# Reading an Interface: A Minibinder Against Replication Factor A Protein 3

Target, Replication factor A protein 3 from Lichtheimiaceae (possibly one domain of it): MPAVNTLTVHSLIPDQYGIDIVVKVVHPIVSVELDDNGKKVRVYEHLVGDATGCIILKSQQDLKGVIRIKKGYTQIIDGYLRLVVTNENMESISDNNVNVLLQNNLSTIKFVRKI

Starting design, a 64-residue minibinder: QIYFYTIRVPRSAKDGKLYTMRVRMPEKNPLRVARKALILIRSLPEYAELFKHARLVDGEEVPQ

Computed backbone of the complex, before any changes:
């Protein structure tokens, strides 16, 4: 039975916490690998989505397929919305029956601080 | 299109070391690549203070 509190991409807003959502990874966008004295630290951005829209997901893993996120959160990073998750709060789902609405990309909205 | 870059930056500490970042993103402008990469690294809690004032030393597109 799916979780009662599972959200959709369209419902996401800035500074939201405790996000439980199922998304399909559409494609990678950015990867950064830092070499910190032999320690490799990796940060990724992927386009992910569901039937209601898409958003850029920031994580420290190279992702594929359908994933369930628990305790995700949103941030405005450099003026744009990102979904963020730590490694322990993701799991892969073998069910690939997730469609993505690419036309509704929440990460294209520019947030400007009015002073 | 995805472009590949190797970027070298000092962190804010006075240790004199340059840190290498290997970056892949759909951006042709190396200054924008460096800016985005630094923003992403600084977004990690353990690197926020270390890279707070980091700036590009050099960087180049690596055709791959």
């Amino acid at each position: 039975m799916p979780a009662v509190n599972t959200l959709t991409v369209h419902s996401l807003i800035p500074d939201q916490y405790g996000i439980d959502i199922v998304v399909k990874v559409v494609h990678p966008i950015v990867s950064v690998e830092l070499d910190d004295n032999g320690k490799k630290v990796r940060v990724y951005e992927h386009l992910v989505g569901d039937a209601t829209g898409c958003i850029i997901l920031k994580s420290q893993q190279d992702l594929k397929g359908v994933i369930r996120i628990k305790k995700g959160y949103t941030q405005i990073i450099d003026g744009y919305l990102r979904l963020v998750v730590t490694n322990e709060n993701m799991e892969s789902i073998s069910d690939n029956n997730v469609n993505v609405l690419l036309q509704n990309n929440l990460s294209t909205i520019k947030f400007v601080r009015k002073i | 299109q995805i472009y590949f870059y190797t970027i070298r930056v000092p962190r804010s500490a006075k240790d004199g070391k340059l840190y290498t970042m290997r970056v892949r993103m759909p951006e042709k402008n190396p200054l924008r690549v460096a800016r985005k990469a630094l923003i992403l690294i600084r977004s990690l809690p353990e690197y926020a203070e270390l890279f707070k004032h980091a700036r590009l030393v050099d960087g180049e597109e690596v055709p791959q």

Every structure and every change in binding described here is a prediction from computation, not a measurement.

## Strand 2 and helix 1

Round 1 introduces p.Ile2Val/p.Met25Arg/p.Lys36Glu/p.Ala37Arg into the binder. Ile2, in a loop, only grazes target Ile29. Met25, on strand 2, packs against target Val30. On helix 1, Lys36 forms a salt bridge with target Glu45, and Ala37 rests on target Val32. The variant is predicted to engage the target much less strongly than the starting design, which stays the running best. The model gives no trustworthy placement, so no new contacts can be read. One plausible reason is charge: Glu36 would face Glu45, like against like. The four mutations are not separated.

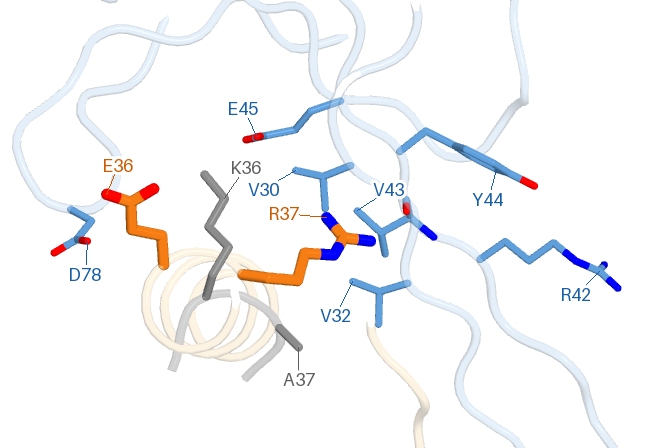
Lys36Glu and Ala37Arg, with the variant laid onto the earlier design's pose; the old side chains are gray, the new ones orange, and the target's residues, including Val32, Glu45 and Asp78, blue. These views use one predicted model apiece and draw its polar contacts as dashes; the text follows the consensus of the predictions, so the two can differ.

Round 2 makes p.Gln1Asp/p.Arg42Gln/p.Ser43Thr/p.Gly59Val. Three of these positions have no steady contact with the target: Gln1 in a loop, Arg42 on helix 1 and Gly59 on strand 3. Ser43, also on helix 1, hydrogen-bonds to target Lys58. The predicted consequence is that binding improves, and all four mutations are carried forward in a new running best. Thr43 keeps the hydrogen bond and also packs on target Lys58 and Ile77. Its extra methyl group probably supplies that packing, though the gain cannot be credited to Thr43 alone.

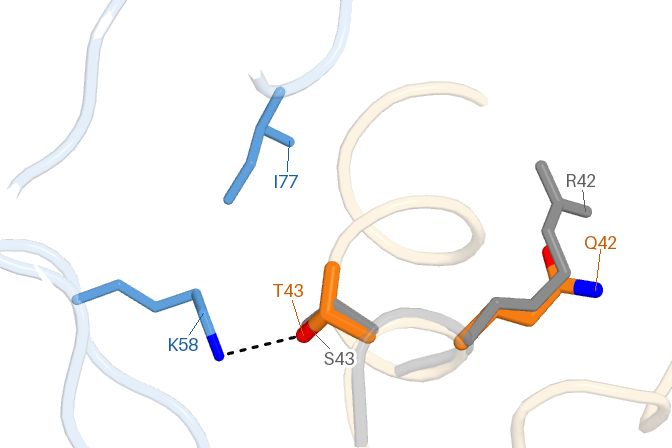
Ser43Thr and Arg42Gln, with target Lys58 and Ile77.

Round 3 tests p.Met25Gly/p.Leu40Phe/p.Leu44Ala/p.Tyr47Val. Met25 covers target Val30. Leu40, on helix 1, packs on target Val43, Glu45 and Lys58, and Leu44, in the loop that follows, on Val43 and Gln60. Tyr47, further along that loop, packs on target Leu34, Asp36 and Val41 and hydrogen-bonds to Asp36. For this binder, association with the target is predicted to be strongly disfavored relative to the running best, which is kept. No reliable pose emerges. Three of the replacements are smaller, so lost apolar cover is a reasonable suspicion, but the mutations came together.

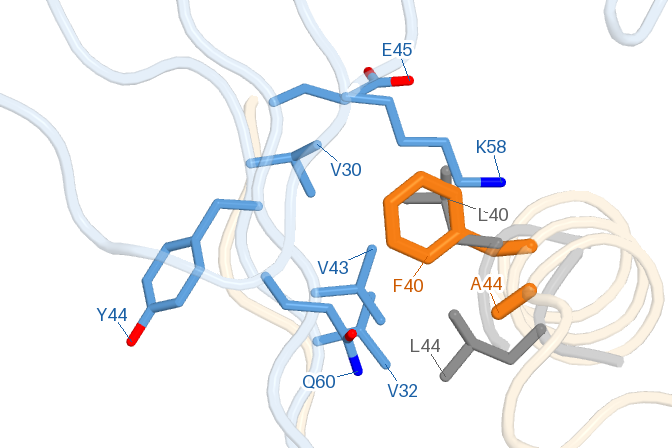
Leu40Phe and Leu44Ala, with target residues including Val43, Glu45, Lys58 and Gln60.

## The outer strand, the helix edge and the strand pairing

Round 4 combines p.Tyr3Val/p.Gln64Asn. Tyr3 lies on strand 1 and Gln64 at the end of the chain; neither has a steady contact with the target. Predicted consequence: weakened binding, so the running best stands. The new residues make no steady contact either, and the modelled interface does not explain the loss.

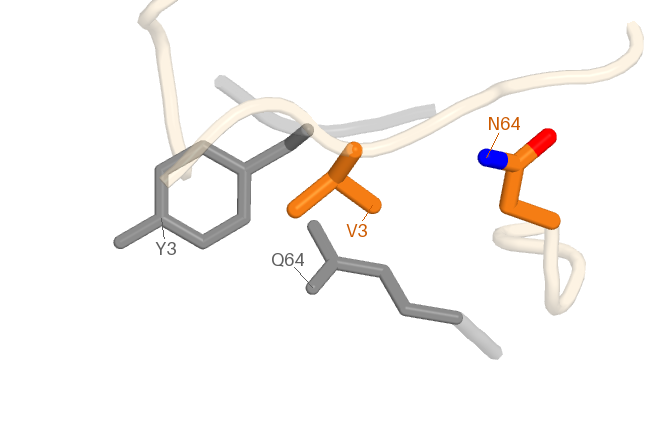
Tyr3Val and Gln64Asn, with no target residue close enough to be drawn.

Round 5 makes p.Arg35Lys/p.Ile39Leu on helix 1. Arg35 forms a salt bridge with target Asp78, and Ile39 packs on the same residue. In this variant, recognition of the target is predicted to be about as good as before, and the running best is unchanged. Lys35 now only brushes Asp78, while Leu39 still packs there; Thr43 loses its contact with Ile77. Both mutations are conservative, one keeping the positive charge and the other the apolar character, which may be why so little changes.

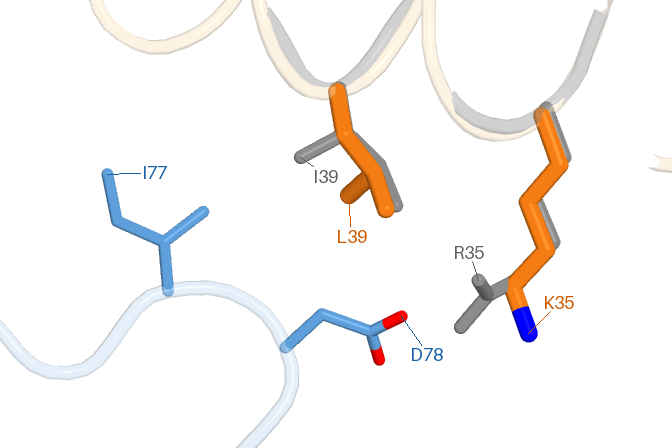
Ile39Leu and Arg35Lys, with target Ile77 and Asp78.

Round 6 brings p.Thr20Val/p.Met21Ala to strand 2. Thr20 pairs with target Asp35 through a backbone-to-backbone hydrogen bond, and Met21 packs on target Val32 and Leu34. The variant is predicted to engage the target about as strongly as the running best, which is retained. Val20 keeps the backbone bond, as might be expected of a contact that does not use the side chain. Ala21 still touches Leu34 but gives up Val32.

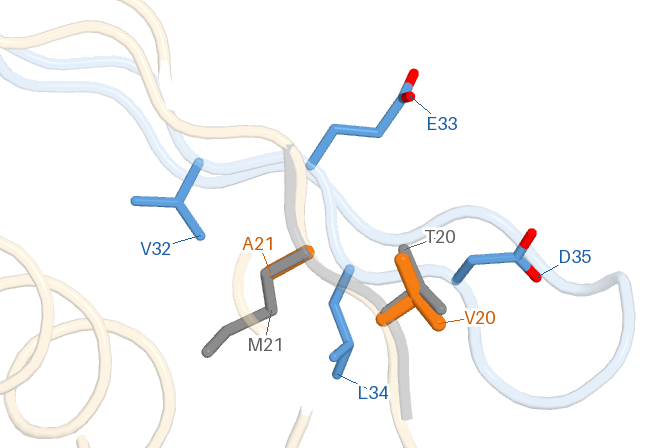
Met21Ala and Thr20Val, with target Val32, Glu33, Leu34 and Asp35.

Round 7 returns to helix 1 with p.Arg35Asn/p.Leu40Tyr. Arg35 holds the salt bridge to target Asp78, and Leu40 packs on Val43, Glu45 and Lys58. The predicted consequence is that binding worsens greatly; the running best remains. The variant has no dependable pose. Asn35 is uncharged and cannot replace the salt bridge, which may contribute, but Tyr40 arrived with it and the two effects cannot be told apart.

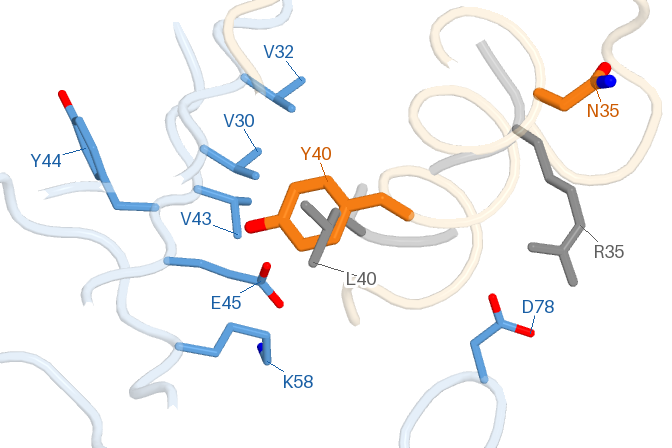
Leu40Tyr and Arg35Asn, with the variant laid onto the earlier design's pose and target residues including Val43, Glu45, Lys58 and Asp78.

Round 8 makes p.Arg22Asp/p.Val23Ile/p.Met25Tyr/p.Leu40Ile. On strand 2, Arg22 joins target Glu33 through a backbone hydrogen bond and a salt bridge, Val23 packs on Val32, and Met25 on Val30. Leu40 sits on Val43, Glu45 and Lys58. For this binder, association is predicted to be strongly disfavored relative to the running best, which is kept. Asp22 retains the backbone bond but sets a negative charge close to Glu33, a likely source of repulsion. Ile23 and Tyr25 keep their partners, while Ile40 shifts to Val30 and Val32. Thr43 loses Lys58, and Leu44 loses Gln60. The share of each mutation is unknown.

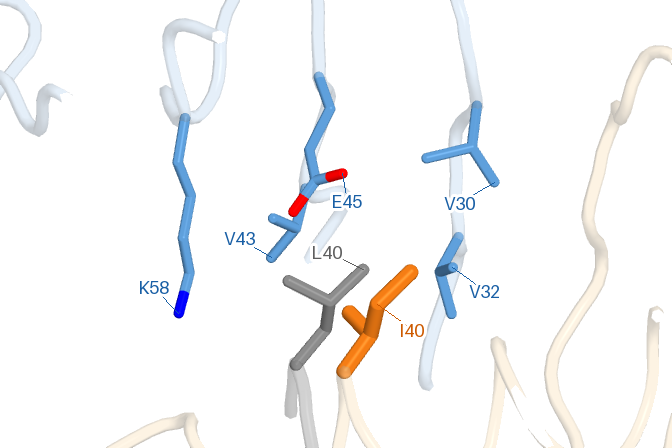
Leu40Ile, with target Val30, Val32, Val43, Glu45 and Lys58.

Round 9 tests p.Arg11Met/p.Arg22Gly/p.Arg24Glu/p.Tyr47Phe. Arg11, in a loop, skims target Asp36 and Asn37. Arg22 has its backbone bond and salt bridge to Glu33, Arg24 a backbone bond to Ser31, and Tyr47 its packing on Leu34, Asp36 and Val41 plus the hydrogen bond to Asp36. Predicted consequence: weakened binding, and no change of running best. Both strand backbone bonds survive. Met11 touches nothing steadily, Gly22 has no salt bridge, and Phe47 packs on Leu34 and Val41 without Asp36. The loss of polar and charged partners for acidic target residues fits the result, though no single mutation is isolated.

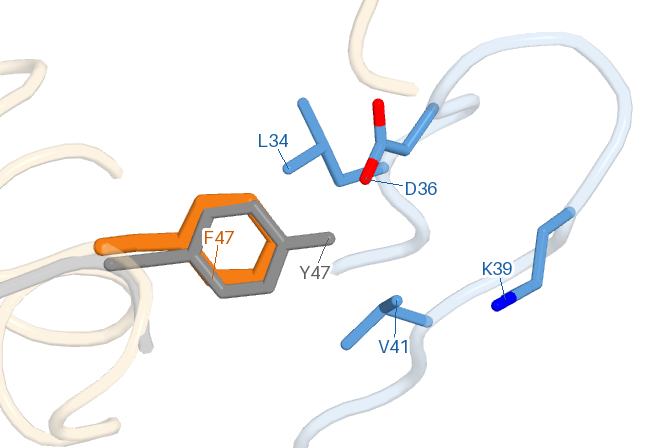
Tyr47Phe, with target Leu34, Asp36, Lys39 and Val41.

## The binder's periphery

Round 10 makes p.Pro10Ile/p.Pro30Lys, on strand 1 and helix 1. Neither proline has a steady contact with the target. In this variant, recognition of the target is predicted to be better, and both mutations pass into a new running best. Ile10 and Lys30 do not touch the target steadily either, so the contacts do not explain the gain.

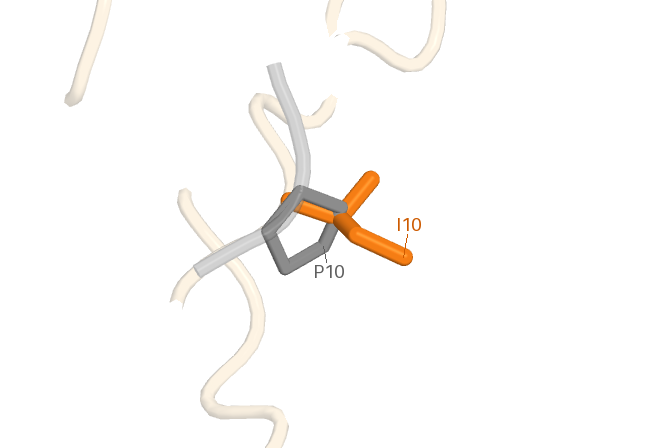
Pro10Ile, with no target residue close enough to be drawn.

Round 11 places p.Tyr3Val/p.Gln64Asn, the pair from round 4, in the updated binder. As before, neither original residue steadily touches the target. The variant is predicted to engage the target about as strongly as the running best, which stays. Val3 and Asn64 remain without steady contacts. The same pair was predicted to weaken the earlier design, so its effect seems to depend on the surrounding sequence; the contacts do not show how.

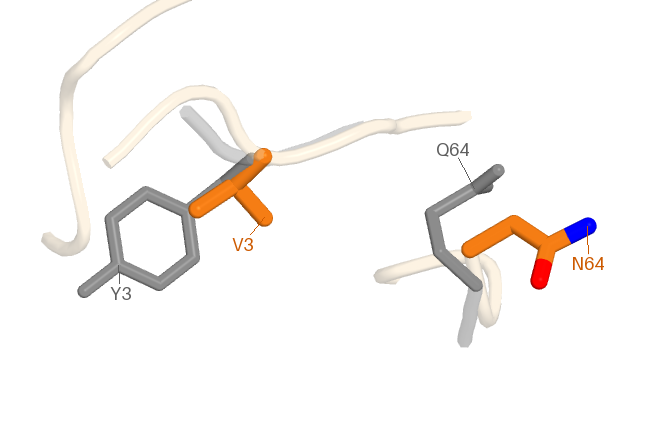
Tyr3Val and Gln64Asn in the updated binder, with no target residue close enough to be drawn.

Round 12 introduces p.Ser12Glu/p.Glu60Val, in a loop and on strand 3. Neither position has a steady target contact. The predicted consequence is that binding holds, and the running best is not replaced. The new residues are equally remote from the target. Phe51, in a separate loop, loses its packing on Leu34, apparently without a noticeable cost here.

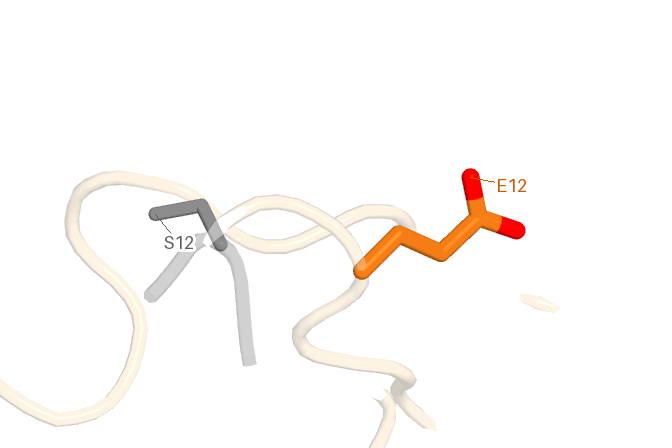
Ser12Glu, with the old binder laid onto the new pose and no target residue close enough to be drawn.

## The helix core and the Tyr47 loop

Round 13 makes p.Arg24Lys/p.Leu40Met/p.Ile41Val/p.Tyr47Met. Arg24 pairs by backbone with target Ser31; Leu40 packs on Val43, Glu45 and Lys58; Ile41 on Val32 and Leu34; Tyr47 on Leu34, Asp36 and Val41, with a hydrogen bond to Asp36. For this binder, association is predicted to be on par with the running best, which is kept. Lys24 preserves the backbone bond. Met40 reaches Val30, Val32, Val43, Tyr44 and Glu45, and its backbone hydrogen-bonds to Lys58. Val41 only grazes its partners, and Met47 keeps just Val41. Lys36 regains a salt bridge with Glu45, though near the like charge of Arg82, and Glu46 hydrogen-bonds to Gln60; Thr43 loses its packing on Lys58. Contacts gained around the helix may offset those lost.

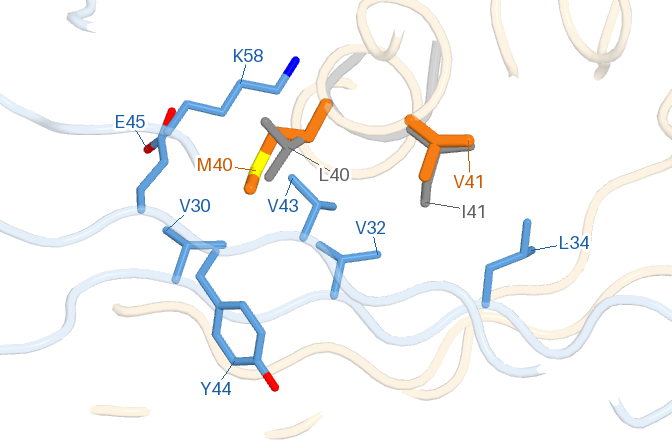
Leu40Met and Ile41Val, with target residues including Val32, Leu34, Val43, Glu45 and Lys58.

Round 14 combines p.Met21Val/p.Ala37Tyr/p.Thr43Trp/p.Tyr47Met. Met21 packs on target Val32 and Leu34, Ala37 on Val32, and Thr43 on Lys58 and Ile77 with a hydrogen bond to Lys58. Tyr47 covers Leu34, Asp36 and Val41 and hydrogen-bonds to Asp36. Predicted consequence: greatly weakened binding, leaving the running best in place. No credible pose results. Large aromatic side chains replace small ones at 37 and 43, so crowding is a fair suspicion, but it is not isolated.

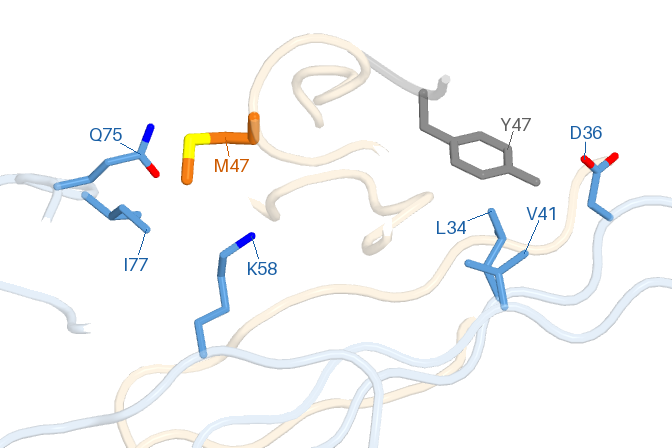
Tyr47Met, with the variant laid onto the earlier design's pose and target residues including Leu34, Asp36 and Val41.

Round 15 tests p.Ile41Val/p.Tyr47Asp. Ile41 packs on target Val32 and Leu34; Tyr47 has its packing on Leu34, Asp36 and Val41 and its bond to Asp36. In this variant, recognition of the target is predicted to be much poorer, and the running best stands. Val41 merely grazes Val32, and Asp47 keeps only Val41. The backbones of Leu40 and Thr43 gain hydrogen bonds to Lys58, but Thr20 loses its backbone bond to Asp35, and Thr43 its packing on Lys58 and Ile77. A charged residue suits the apolar surface of Leu34 and Val41 poorly. Val41 was tolerated in round 13, which points towards Asp47, without proving it.

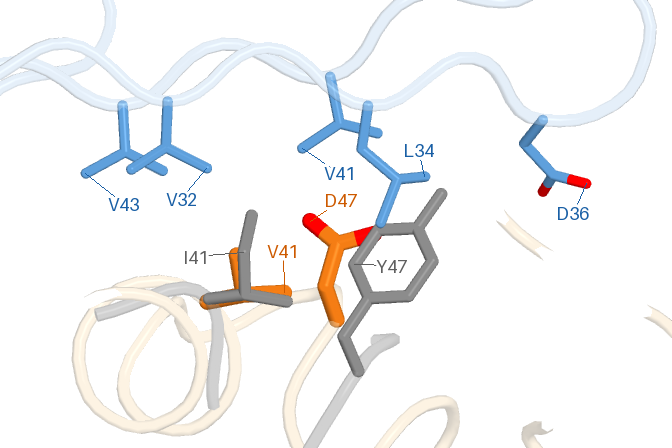
Tyr47Asp and Ile41Val, with target Val32, Leu34, Asp36, Val41 and Val43.

Round 16 makes p.Arg22Leu/p.Ile41Glu. Arg22 pairs by backbone with target Glu33, and Ile41 packs on Val32 and Leu34. The variant is predicted to engage the target much less strongly than the running best, which is retained. Its pose cannot be trusted. Glu41 would bring a charge to an apolar patch, the likelier problem, though Leu22 changed too.

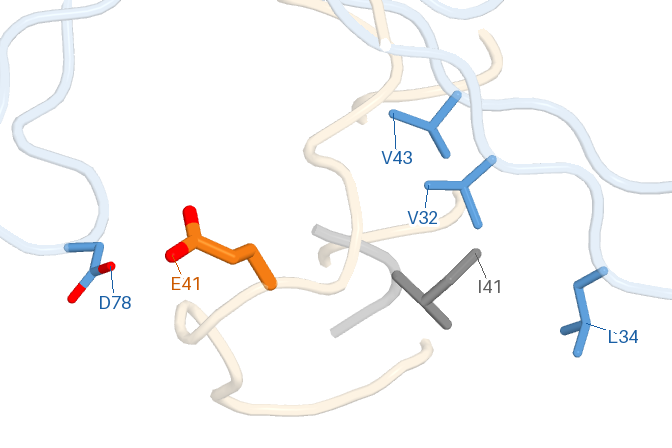
Ile41Glu, with the variant laid onto the earlier design's pose and target Val32, Leu34, Val43 and Asp78.

## The strand face and its flanks

Round 17 introduces p.Tyr19Ser/p.Arg24Lys/p.Met25Phe/p.Phe51Pro. Tyr19, on strand 2, and Phe51, in a loop, both pack on target Leu34. Arg24 pairs by backbone with Ser31, and Met25 packs on Val30. The predicted consequence is that binding worsens, so the running best does not change. Lys24 and Phe25 keep their partners, and Arg11 gains a salt bridge with Asp36. Ser19, however, only skims Leu34 and Asp35, and Pro51 has no steady contact. Thinner apolar cover over Leu34 may outweigh the new salt bridge.

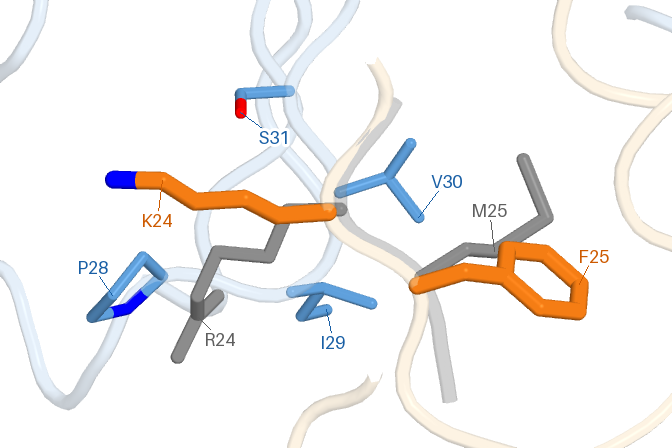
Arg24Lys and Met25Phe, with target Pro28, Ile29, Val30 and Ser31.

Round 18 pairs p.Met21Val/p.Leu40Tyr. Met21 packs on target Val32 and Leu34; Leu40 on Val43, Glu45 and Lys58. For this binder, association is predicted to be disfavored relative to the running best, which is kept. Val21 only grazes Val32, Glu33 and Leu34. Tyr40 packs on Val30, Val32, Val43 and Glu45 and hydrogen-bonds to Glu45, but no longer packs on Lys58, and Thr43 loses Ile77. The contacts are mixed and do not settle the cause.

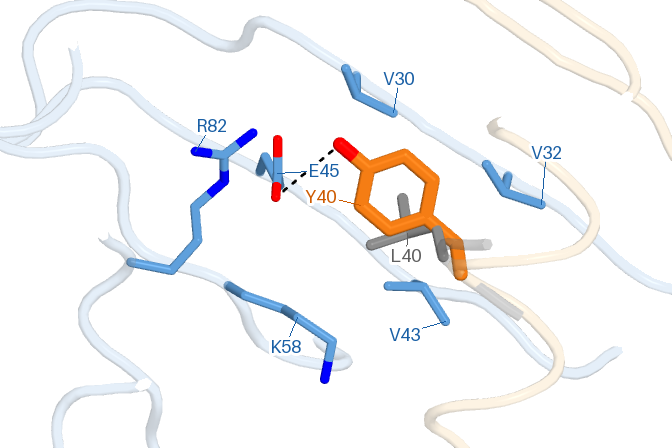
Leu40Tyr, with target residues including Val30, Val32, Val43, Glu45 and Lys58.

Round 19 makes p.Met21Tyr/p.Val23Lys/p.Leu40Tyr/p.Phe51Tyr. Met21 packs on target Val32 and Leu34, Val23 on Val32, Leu40 on Val43, Glu45 and Lys58, and Phe51 on Leu34. Predicted consequence: greatly weakened binding, and the running best is unchanged. No dependable pose is found. Lys23 would set a charge against apolar Val32, one possible reason among four simultaneous mutations.

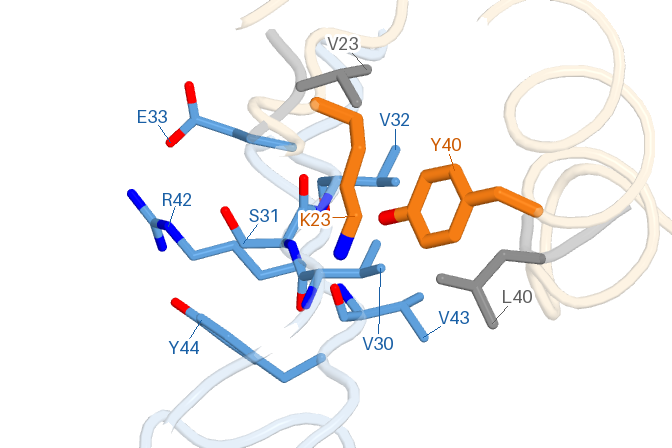
Leu40Tyr and Val23Lys, with the variant laid onto the earlier design's pose and target residues including Val30, Val32, Glu33 and Val43.

The overall best is therefore the binder from round 10, carrying the mutations of rounds 2 and 10. It is predicted to bind far better than the starting design.

Final design: DIYFYTIRVIRSAKDGKLYTMRVRMPEKNKLRVARKALILIQTLPEYAELFKHARLVDVEEVPQ

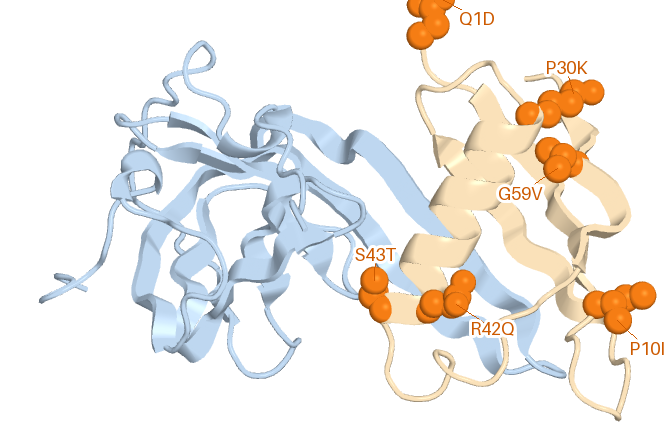
The whole final complex, with the target pale blue, the binder pale orange, and the side chains that differ from the start shown as orange spheres.

## What this target wants from a binder

The predictions favor a strand that pairs with the target's backbone and a helix that covers its apolar residues. On strand 2, Thr20, Arg22 and Arg24 make backbone bonds to target Asp35, Glu33 and Ser31. Side chains there are partly negotiable: Val20 is tolerated, and Lys24 is in one combination. At 22, acidic, glycine and leucine replacements all appear in weaker variants, so arginine remains the safer choice beside Glu33.

Between them, Val23 and Met25 give apolar cover to target Val32 and Val30; charge at either appears only in strongly weakened variants. Met21 can shrink to alanine, yet valine and tyrosine appear only in weaker combinations, so size alone is no guide.

On helix 1, position 40 favors leucine, with methionine tolerated in one combination; every variant with phenylalanine, tyrosine or isoleucine there is weaker. Position 41 wants an apolar side chain, and 37 a small one. Threonine suits 43, near Lys58 and Ile77. A positive charge at 35 suits Asp78, and 39 accepts isoleucine or leucine.

In the loops, Tyr47 combines apolar packing with a hydrogen bond to Asp36. Methionine there has a mixed record, and aspartate is best avoided. Leu44 and Phe51 add apolar cover, though losing Phe51's contact is not always costly. Finally, residues that never touch the target still matter: the round 10 gain came from two of them, for reasons the contacts leave open. Most of these lessons rest on mutations made together, and single changes would be needed to confirm them.